# Shaping a nanobody against a GntR family regulator

The surface this nanobody covers is largely helical and rich in acidic side chains, with tyrosine and leucine exposed among them. It belongs to a GntR family transcriptional regulator from Lactobacillaceae, and the sequence may represent just one domain.

Target: MEFKDNIPIYLQIEDLIRNNIVNNEYHLGDKIPSVRELSLELSVNINTVQKAISNLVDDGIVITKRGQGNFVTEDVSVIDKLRDDQIHEIVEEMYYALSALNLDNDQIISKVKTYIEKKGELKNGKRNRNKGFIIQ

Starting nanobody: QVQLQESGGGLVQAGGSLRLSCAASGSISRIYAMGWYRQAPGKEREQVAGINYLGTPYYADSVKGRFTISRDNDTVYLQMNSLKPEDTAVYYCAAATKRIPLDGDGYDYWGQGTQVTVSS

Structure prediction before any mutation:
Amino acid sequence: MEFKDNIPIYLQIEDLIRNNIVNNEYHLGDKIPSVRELSLELSVNINTVQKAISNLVDDGIVITKRGQGNFVTEDVSVIDKLRDDQIHEIVEEMYYALSALNLDNDQIISKVKTYIEKKGELKNGKRNRNKGFIIQ
Amino acid sequence: QVQLQESGGGLVQAGGSLRLSCAASGSISRIYAMGWYRQAPGKEREQVAGINYLGTPYYADSVKGRFTISRDNDTVYLQMNSLKPEDTAVYYCAAATKRIPLDGDGYDYWGQGTQVTVSS
């Protein structure tokens, strides 16, 4: 895994774990790899991993069970809020980045719509490429 | 627990520039967002700018194009250019240890404030 230089590593580890929960790589009540295992897998100092896990425990996203390790919470409402917060953060980042280029709300909507439509057209073009040129 | 230390305030003539900085210290769990607020005499405190841990900035309309917020880990900066007399205020550094909206409430740590005075 490659970390971005401008973001603290412990926050990127927190994001990695949150994303795995939101995208169902980790499920409710699943055991999370130990701090030591994560340190080895990510090639990150163990204290940095401990900080990330401790922060997720403080948030109620991760639950420490004495003698057993760290687990994803079983509280569905915590996970639902986590997903909603992540979606909001993505949309907010897009909105302010485009606003900084002096786009108004209608222009932002138009740019996003055009991009999504173009993605659909590229997929349809690939699927239908040979139909237009088949001479039987 | 987070402690915030501002610096860079002072007296400047209209059209001039100042750079504010604010460093966070103490028993820090994490800082999701940092920002700058200001309060002029007789007015409510208002948000000037914010920046989250992803580097996404927010600016109030009154300062867009003149002010630039930036962040290096737990230190936040505010470059203030083309200063106007109406920018005169006490400027406060703020930090959030929880995920908050860029332009919303939820900053839970505050600095002591630094005076910025812009003369005609």

Every structure here is computed, and every verdict on binding is a prediction from the modelled interface, not a measurement. Residues are numbered sequentially along each chain, without an antibody scheme.

At the start, the binder's CDR1 loop lies against target Y10, L11, E14, R18, N55 and D59. CDR2 and CDR3 reach target D15 and the stretch from D85 to Y96. Each mutant is made from the best design so far, called the baseline, and compared with it.

1. What happens when S29->N, Y32->D, T56->H and Y58->E are made together? The mutant is far less likely to bind, by the model, and is set aside. In the baseline, binder Y32 hydrogen-bonds to target R18, Y58 rests against target Y96, T56 meets target E93, and the S29 backbone bonds to target N55. The mutant has no reliable placement. Trading two aromatic rings for acids near an acidic surface is a plausible cause, but no single mutation can be blamed.

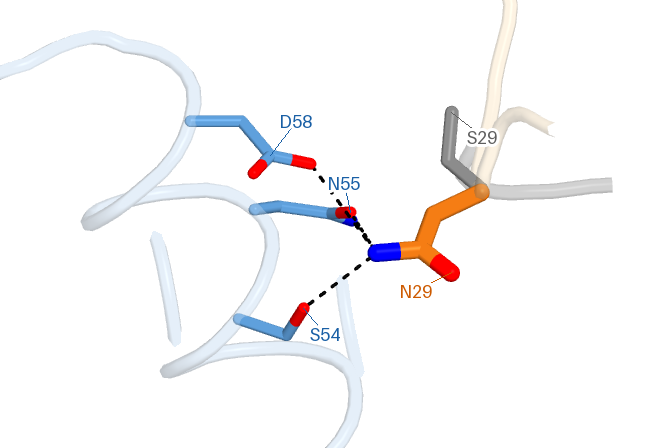
S29->N beside target S54, N55 and D58, with the old side chain gray, the new one orange and target residues blue. The close-ups each come from a single predicted structure, whose polar contacts are dashed; the text goes by what most predictions agree on, which may be fewer bonds.

2. How does the binder fare with R30->H, I31->V and T56->D? By the model, binding becomes far less likely, so the baseline stands. Binder R30 forms salt bridges with target E14 and D59 while lying against target Y10, L11 and N55. Histidine is shorter and mostly neutral, so it probably cannot do the same, and D56 would put an acid beside target E93. These are inferences, since the mutant's position is uncertain.

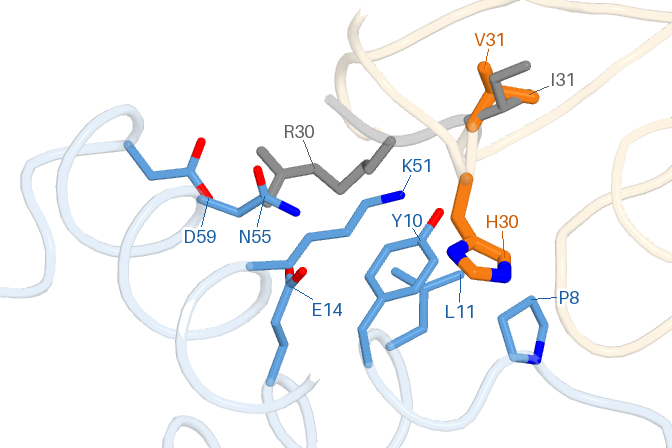
R30->H and I31->V, overlaid on the earlier pose, near target Y10, L11, E14, N55 and D59.

3. What does P101->L do in CDR3? It leaves the design less likely to bind in the model, and proline stays. Binder P101 only grazes target H88 and E92, and the mutant cannot be placed with confidence. So light a contact explains little, though proline's rigid ring may help shape the loop.

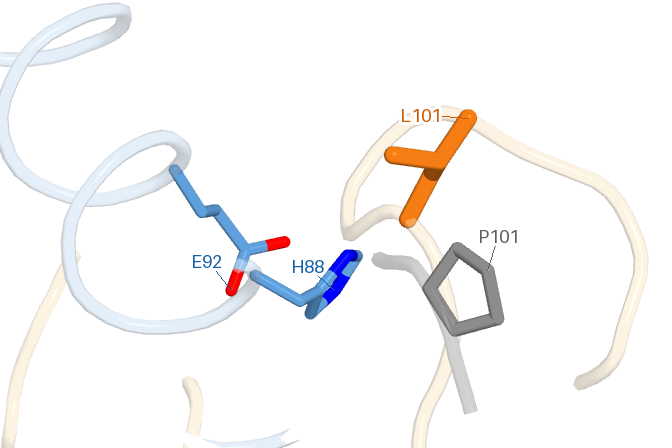
P101->L beside target H88 and E92.

4. Where do L54->K, P57->L and D103->P lead? This mutant is more likely to bind, by the model, and becomes the baseline. Binder K54 keeps leucine's contact with target E89 and adds a salt bridge to target D15 and a backbone hydrogen bond to target K4. Binder P103 rests against target Y96, giving up aspartate's hydrogen bond to it but removing a negative charge near target E92. Position 57 stays peripheral. Better charge matching may explain the gain, though the mutations are not tested separately.

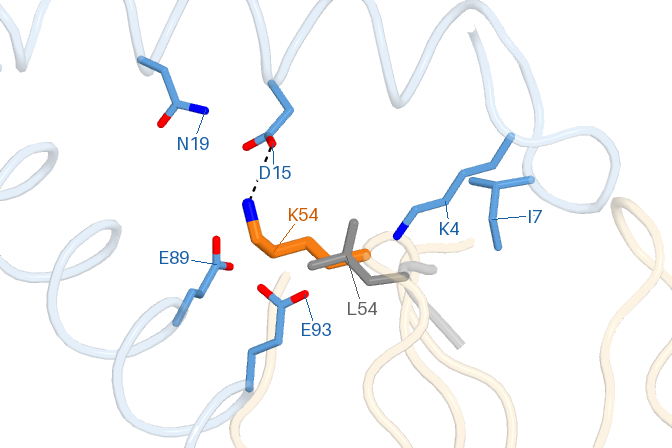
L54->K among target K4, I7, D15, N19, E89 and E93.

5. What follows from Y53->R in CDR2? The model makes this mutant far less likely to bind, and tyrosine is kept. Binder Y53 lies against target L11, D15 and E89 and hydrogen-bonds to target D15, R18 and E89. With arginine, no dependable arrangement emerges. Despite the nearby acids, the site appears to suit a ring with a hydroxyl, and target R18 could repel another positive charge.

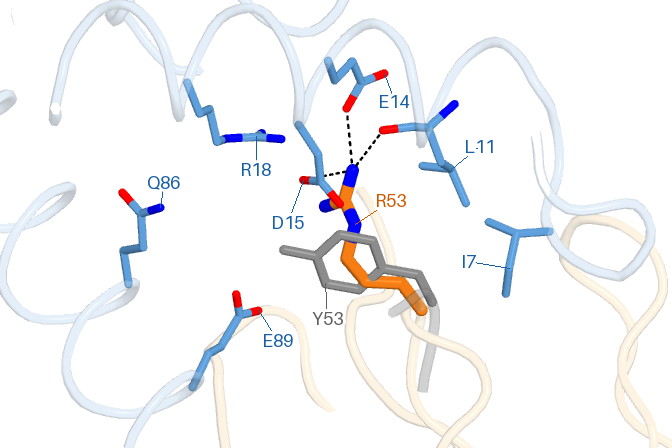
Y53->R with target L11, E14, D15, R18 and E89.

6. How does L57->F compare with the baseline? It is less likely to bind, by the model, and is dropped. Both side chains merely brush target Y96. Nearby, binder Y53 loses its hydrogen bonds to target R18 and E89 and its packing against E89. Binder K54 gains a salt bridge to target E89 and P101 settles against target H88, but these apparently do not compensate.

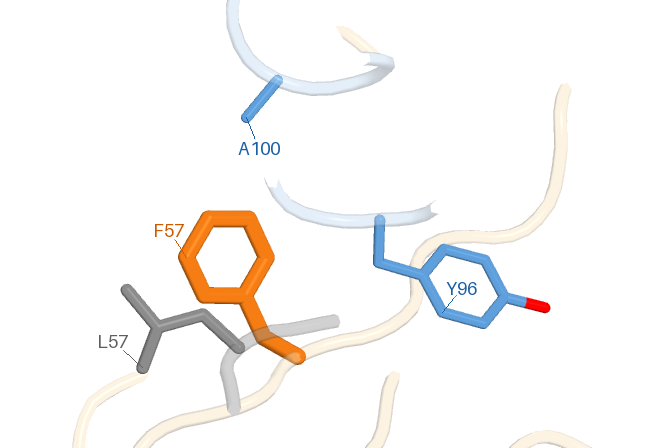
L57->F beside target Y96 and A100.

7. What comes of combining S27->K, I28->V, I51->L and R99->K? The design is predicted to be more likely to bind, and all four mutations carry forward. The binder shifts on the target. Its L51 now meets target N6, the backbones of V28 and S29 bond to target K51, and K27 has no lasting partner. Binder K99 keeps the salt bridge to target E89 and loses arginine's links to target D85 and Q86, but it also escapes the like charge of target R18. With the whole pose moving, the credit belongs to the set.

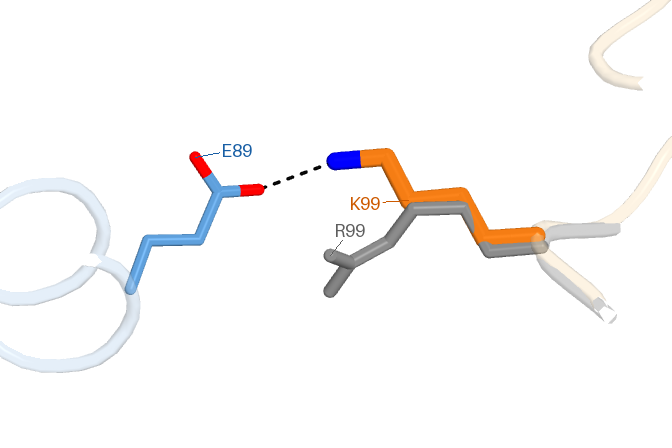
R99->K near target E89, with the old binder overlaid on the new pose.

8. What about R30->S, Y32->S, K54->R and K99->R? Binding is far less likely, by the model, and none is retained. Serine is probably too short to replace binder R30's salt bridges to target E14 and D59, or Y32's contact with target L11. The two new arginines preserve the charges that pair with target E93 and E89. That makes the serines the likelier culprits, although the mutant gives no trustworthy structure to check.

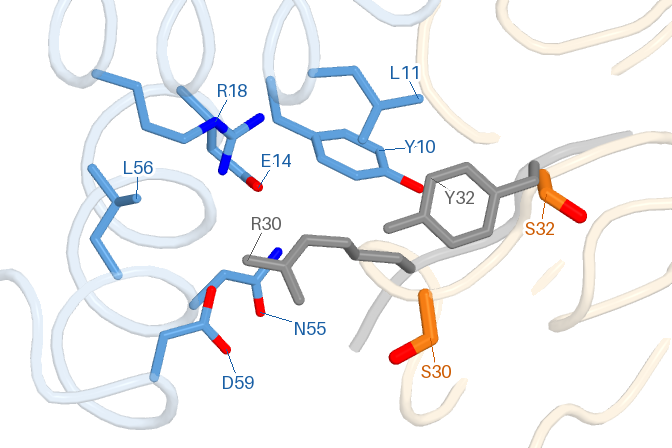
R30->S and Y32->S, overlaid on the earlier pose, near target Y10, L11, E14, R18, N55 and D59.

9. How do S29->N, R30->K, I31->V and K54->N play out? The mutant comes out less likely to bind in the model, leaving the baseline in place. Binder K30 preserves the salt bridges to target E14 and D59, though it packs less against E14, and V31 keeps the backbone bond to target Y10. However, binder N29 lacks the backbone bond to target K51, and N54 cannot form lysine's salt bridge to target E93. Any of these losses could contribute.

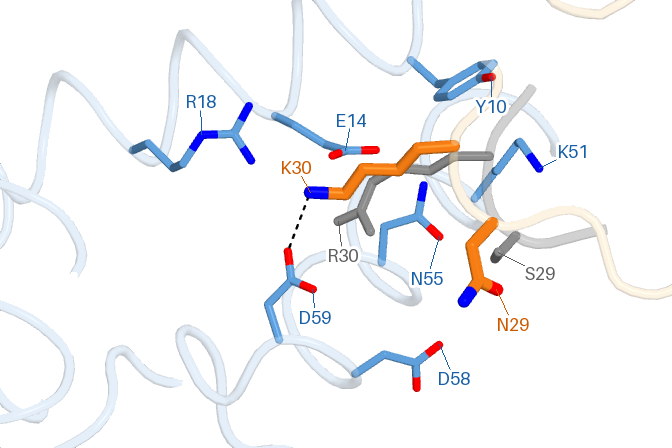
R30->K and S29->N with target Y10, E14, R18, K51, N55 and D59.

10. What is the effect of V28->I, K54->Y, L57->T and P101->S? By the model, they make binding less likely, and they are discarded. Binder Y54 leans against target E93 where lysine forms a salt bridge. I28 retains its backbone bond to target K51, but neighbouring S29 loses its own. Binder T57 has no steady contact and S101 only skims target E92 and Y96, so little seems to replace the missing polar interactions.

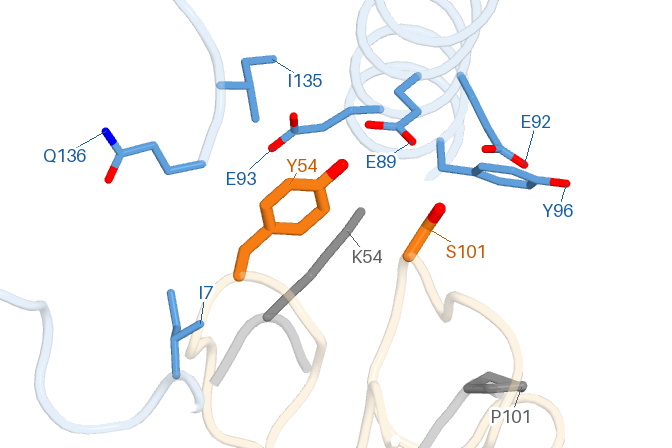
K54->Y and P101->S near target I7, E89, E92, E93 and Y96.

11. Which way does L51->I move the prediction? The mutant is less likely to bind, by the model, so leucine remains. Either isomer touches target N6, but with isoleucine the backbone bond from binder S29 to target N55 disappears. Branching closer to the backbone may alter how the binder sits, with effects beyond the mutated residue.

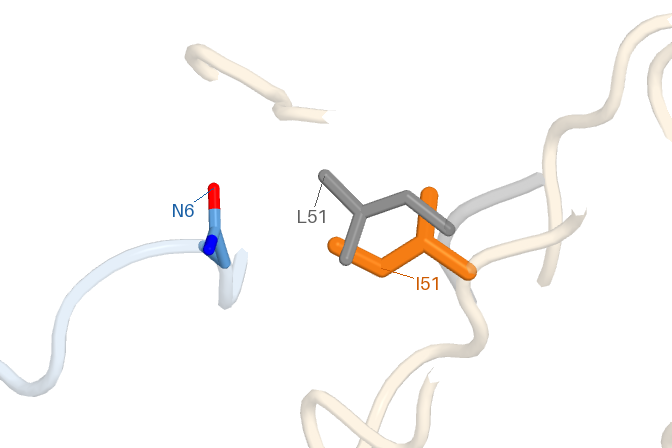
L51->I beside target N6.

12. What if L51->I comes with V28->I, K98->R and D108->E? The model rates this combination far less likely to bind, and the baseline is unchanged. Binder V28 and L51 contact target K51 and N6 respectively, while K98 and D108 have no stable partner on the target. The mutant cannot be positioned reliably. L51->I is unfavorable alone, but the contacts do not explain so large a drop from such conservative mutations.

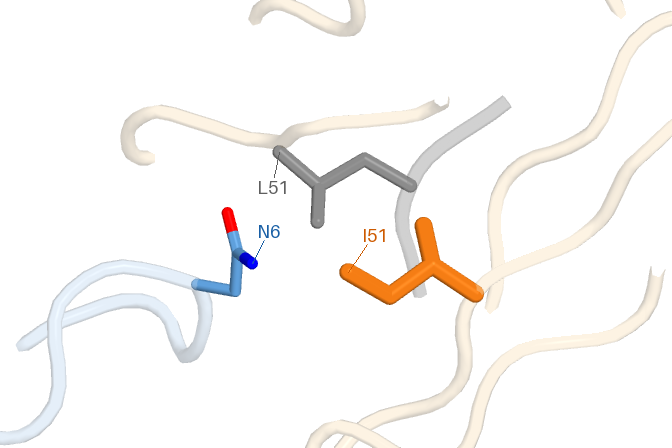
L51->I in this combined mutant, with target N6.

13. How does the same position respond to L51->Y? Predicted binding is far less likely, and leucine again stays. Binder L51 fits against target N6, whereas the tyrosine mutant finds no convincing placement. A bulky ring may crowd this spot or disturb the base of CDR2.

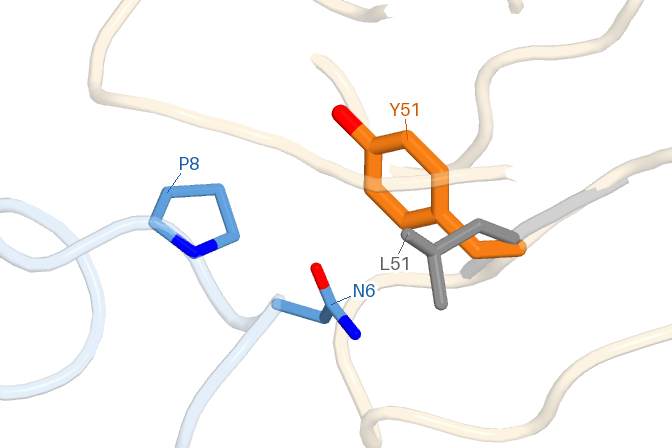
L51->Y, overlaid on the earlier pose, near target N6 and P8.

14. What does N52->E bring, one residue along? This mutant is more likely to bind, by the model, and takes over as the baseline. Binder N52 makes only glancing contact with target N6, and E52 has no consistent contact with the target, so the contacts do not account for the gain. An influence on the shape of CDR2 is one possibility.

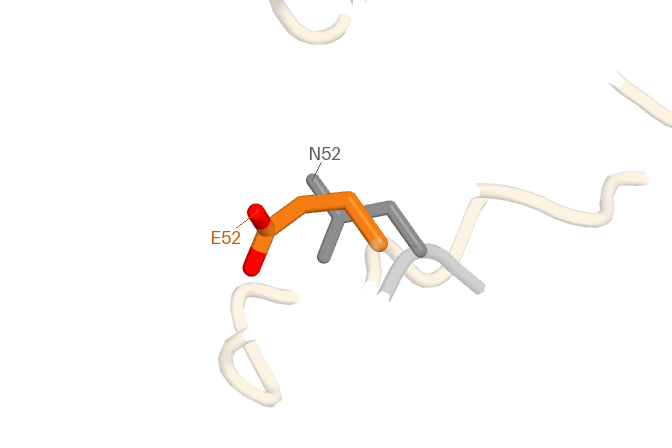
N52->E, with no target residue close enough to be drawn.

15. What results from R30->N, Y53->M and K99->R? The design becomes far less likely to bind in the model, and the mutations are not kept. Binder R30 bridges target E14 and D59, lies along target Y10 and L11, and bonds to the backbone of target N55. Asparagine lacks both its reach and its charge, while methionine lacks the hydroxyl that binder Y53 can offer target E89. Both losses are plausible causes, but the mutant's placement is too uncertain to tell.

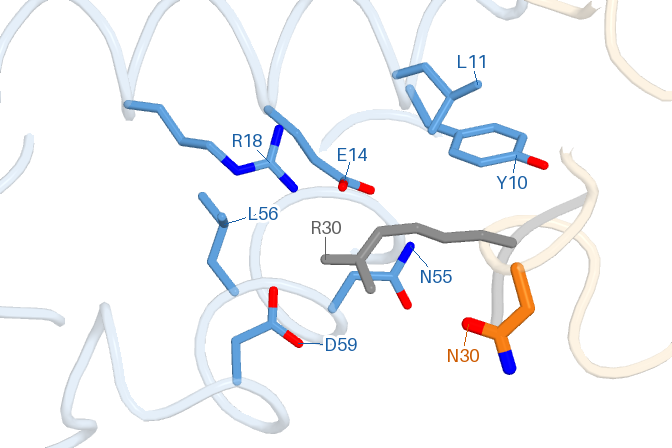
R30->N, overlaid on the earlier pose, near target Y10, L11, E14, R18, N55 and D59.

16. What does K54->Y do by itself? It makes the design far less likely to bind, by the model, so lysine is retained. The salt bridge to target E93 gives way to simple packing, and binder R71 loses its backbone hydrogen bond to target N6. New contacts from binder K99 to target E89 and from L102 to target Y96 do not make up the difference. This isolated mutation suggests that the positive charge opposite target E93 matters.

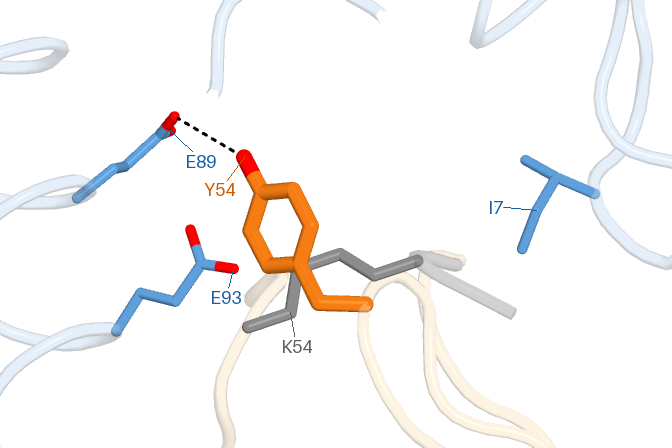
K54->Y beside target I7, E89 and E93.

The best design overall is mutant 14, which carries S27->K, I28->V, I51->L, N52->E, L54->K, P57->L, R99->K and D103->P. By the model it is far more likely to bind than the starting nanobody, and its interface is predicted with moderate confidence.

Final nanobody: QVQLQESGGGLVQAGGSLRLSCAASGKVSRIYAMGWYRQAPGKEREQVAGLEYKGTLYYADSVKGRFTISRDNDTVYLQMNSLKPEDTAVYYCAAATKKIPLPGDGYDYWGQGTQVTVSS

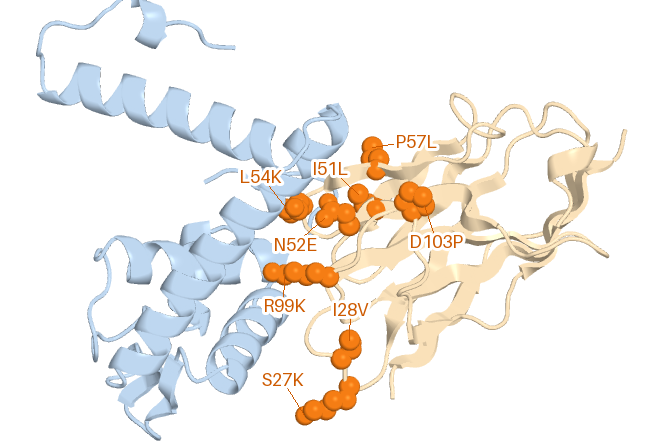
The whole final complex, with the target pale blue, the binder pale orange and the side chains that differ from the start as orange spheres.

For this target, the predictions favor long, positive side chains placed opposite particular acids: binder R30 with target E14 and D59, K54 with target E93, and K99 with target E89. Every mutant that replaces R30 fares worse, although each carries other mutations too. They also favor leucine at binder position 51, against target N6, and tyrosine at 53, bonded to target E89. Glutamate at binder position 52 helps without an evident contact.

Hydrogen bonds and packing complete the modelled interface. The backbone of binder V28, S29 and I31 holds target K51, N55 and Y10, while binder Y32 covers target L11. In the framework, R71 meets target N6 and P8, N73 meets target I9, Y10 and T48, and D74 meets target Y10 and K51, though no mutant tests these positions.

The predictions argue against removing the positive charge at binder positions 30 or 54, putting isoleucine or tyrosine at 51, and replacing Y53 with arginine. Less directly, they discourage small polar residues in place of Y32. Even on this acidic surface, they favor positive charge only where the side chain also fits its surroundings.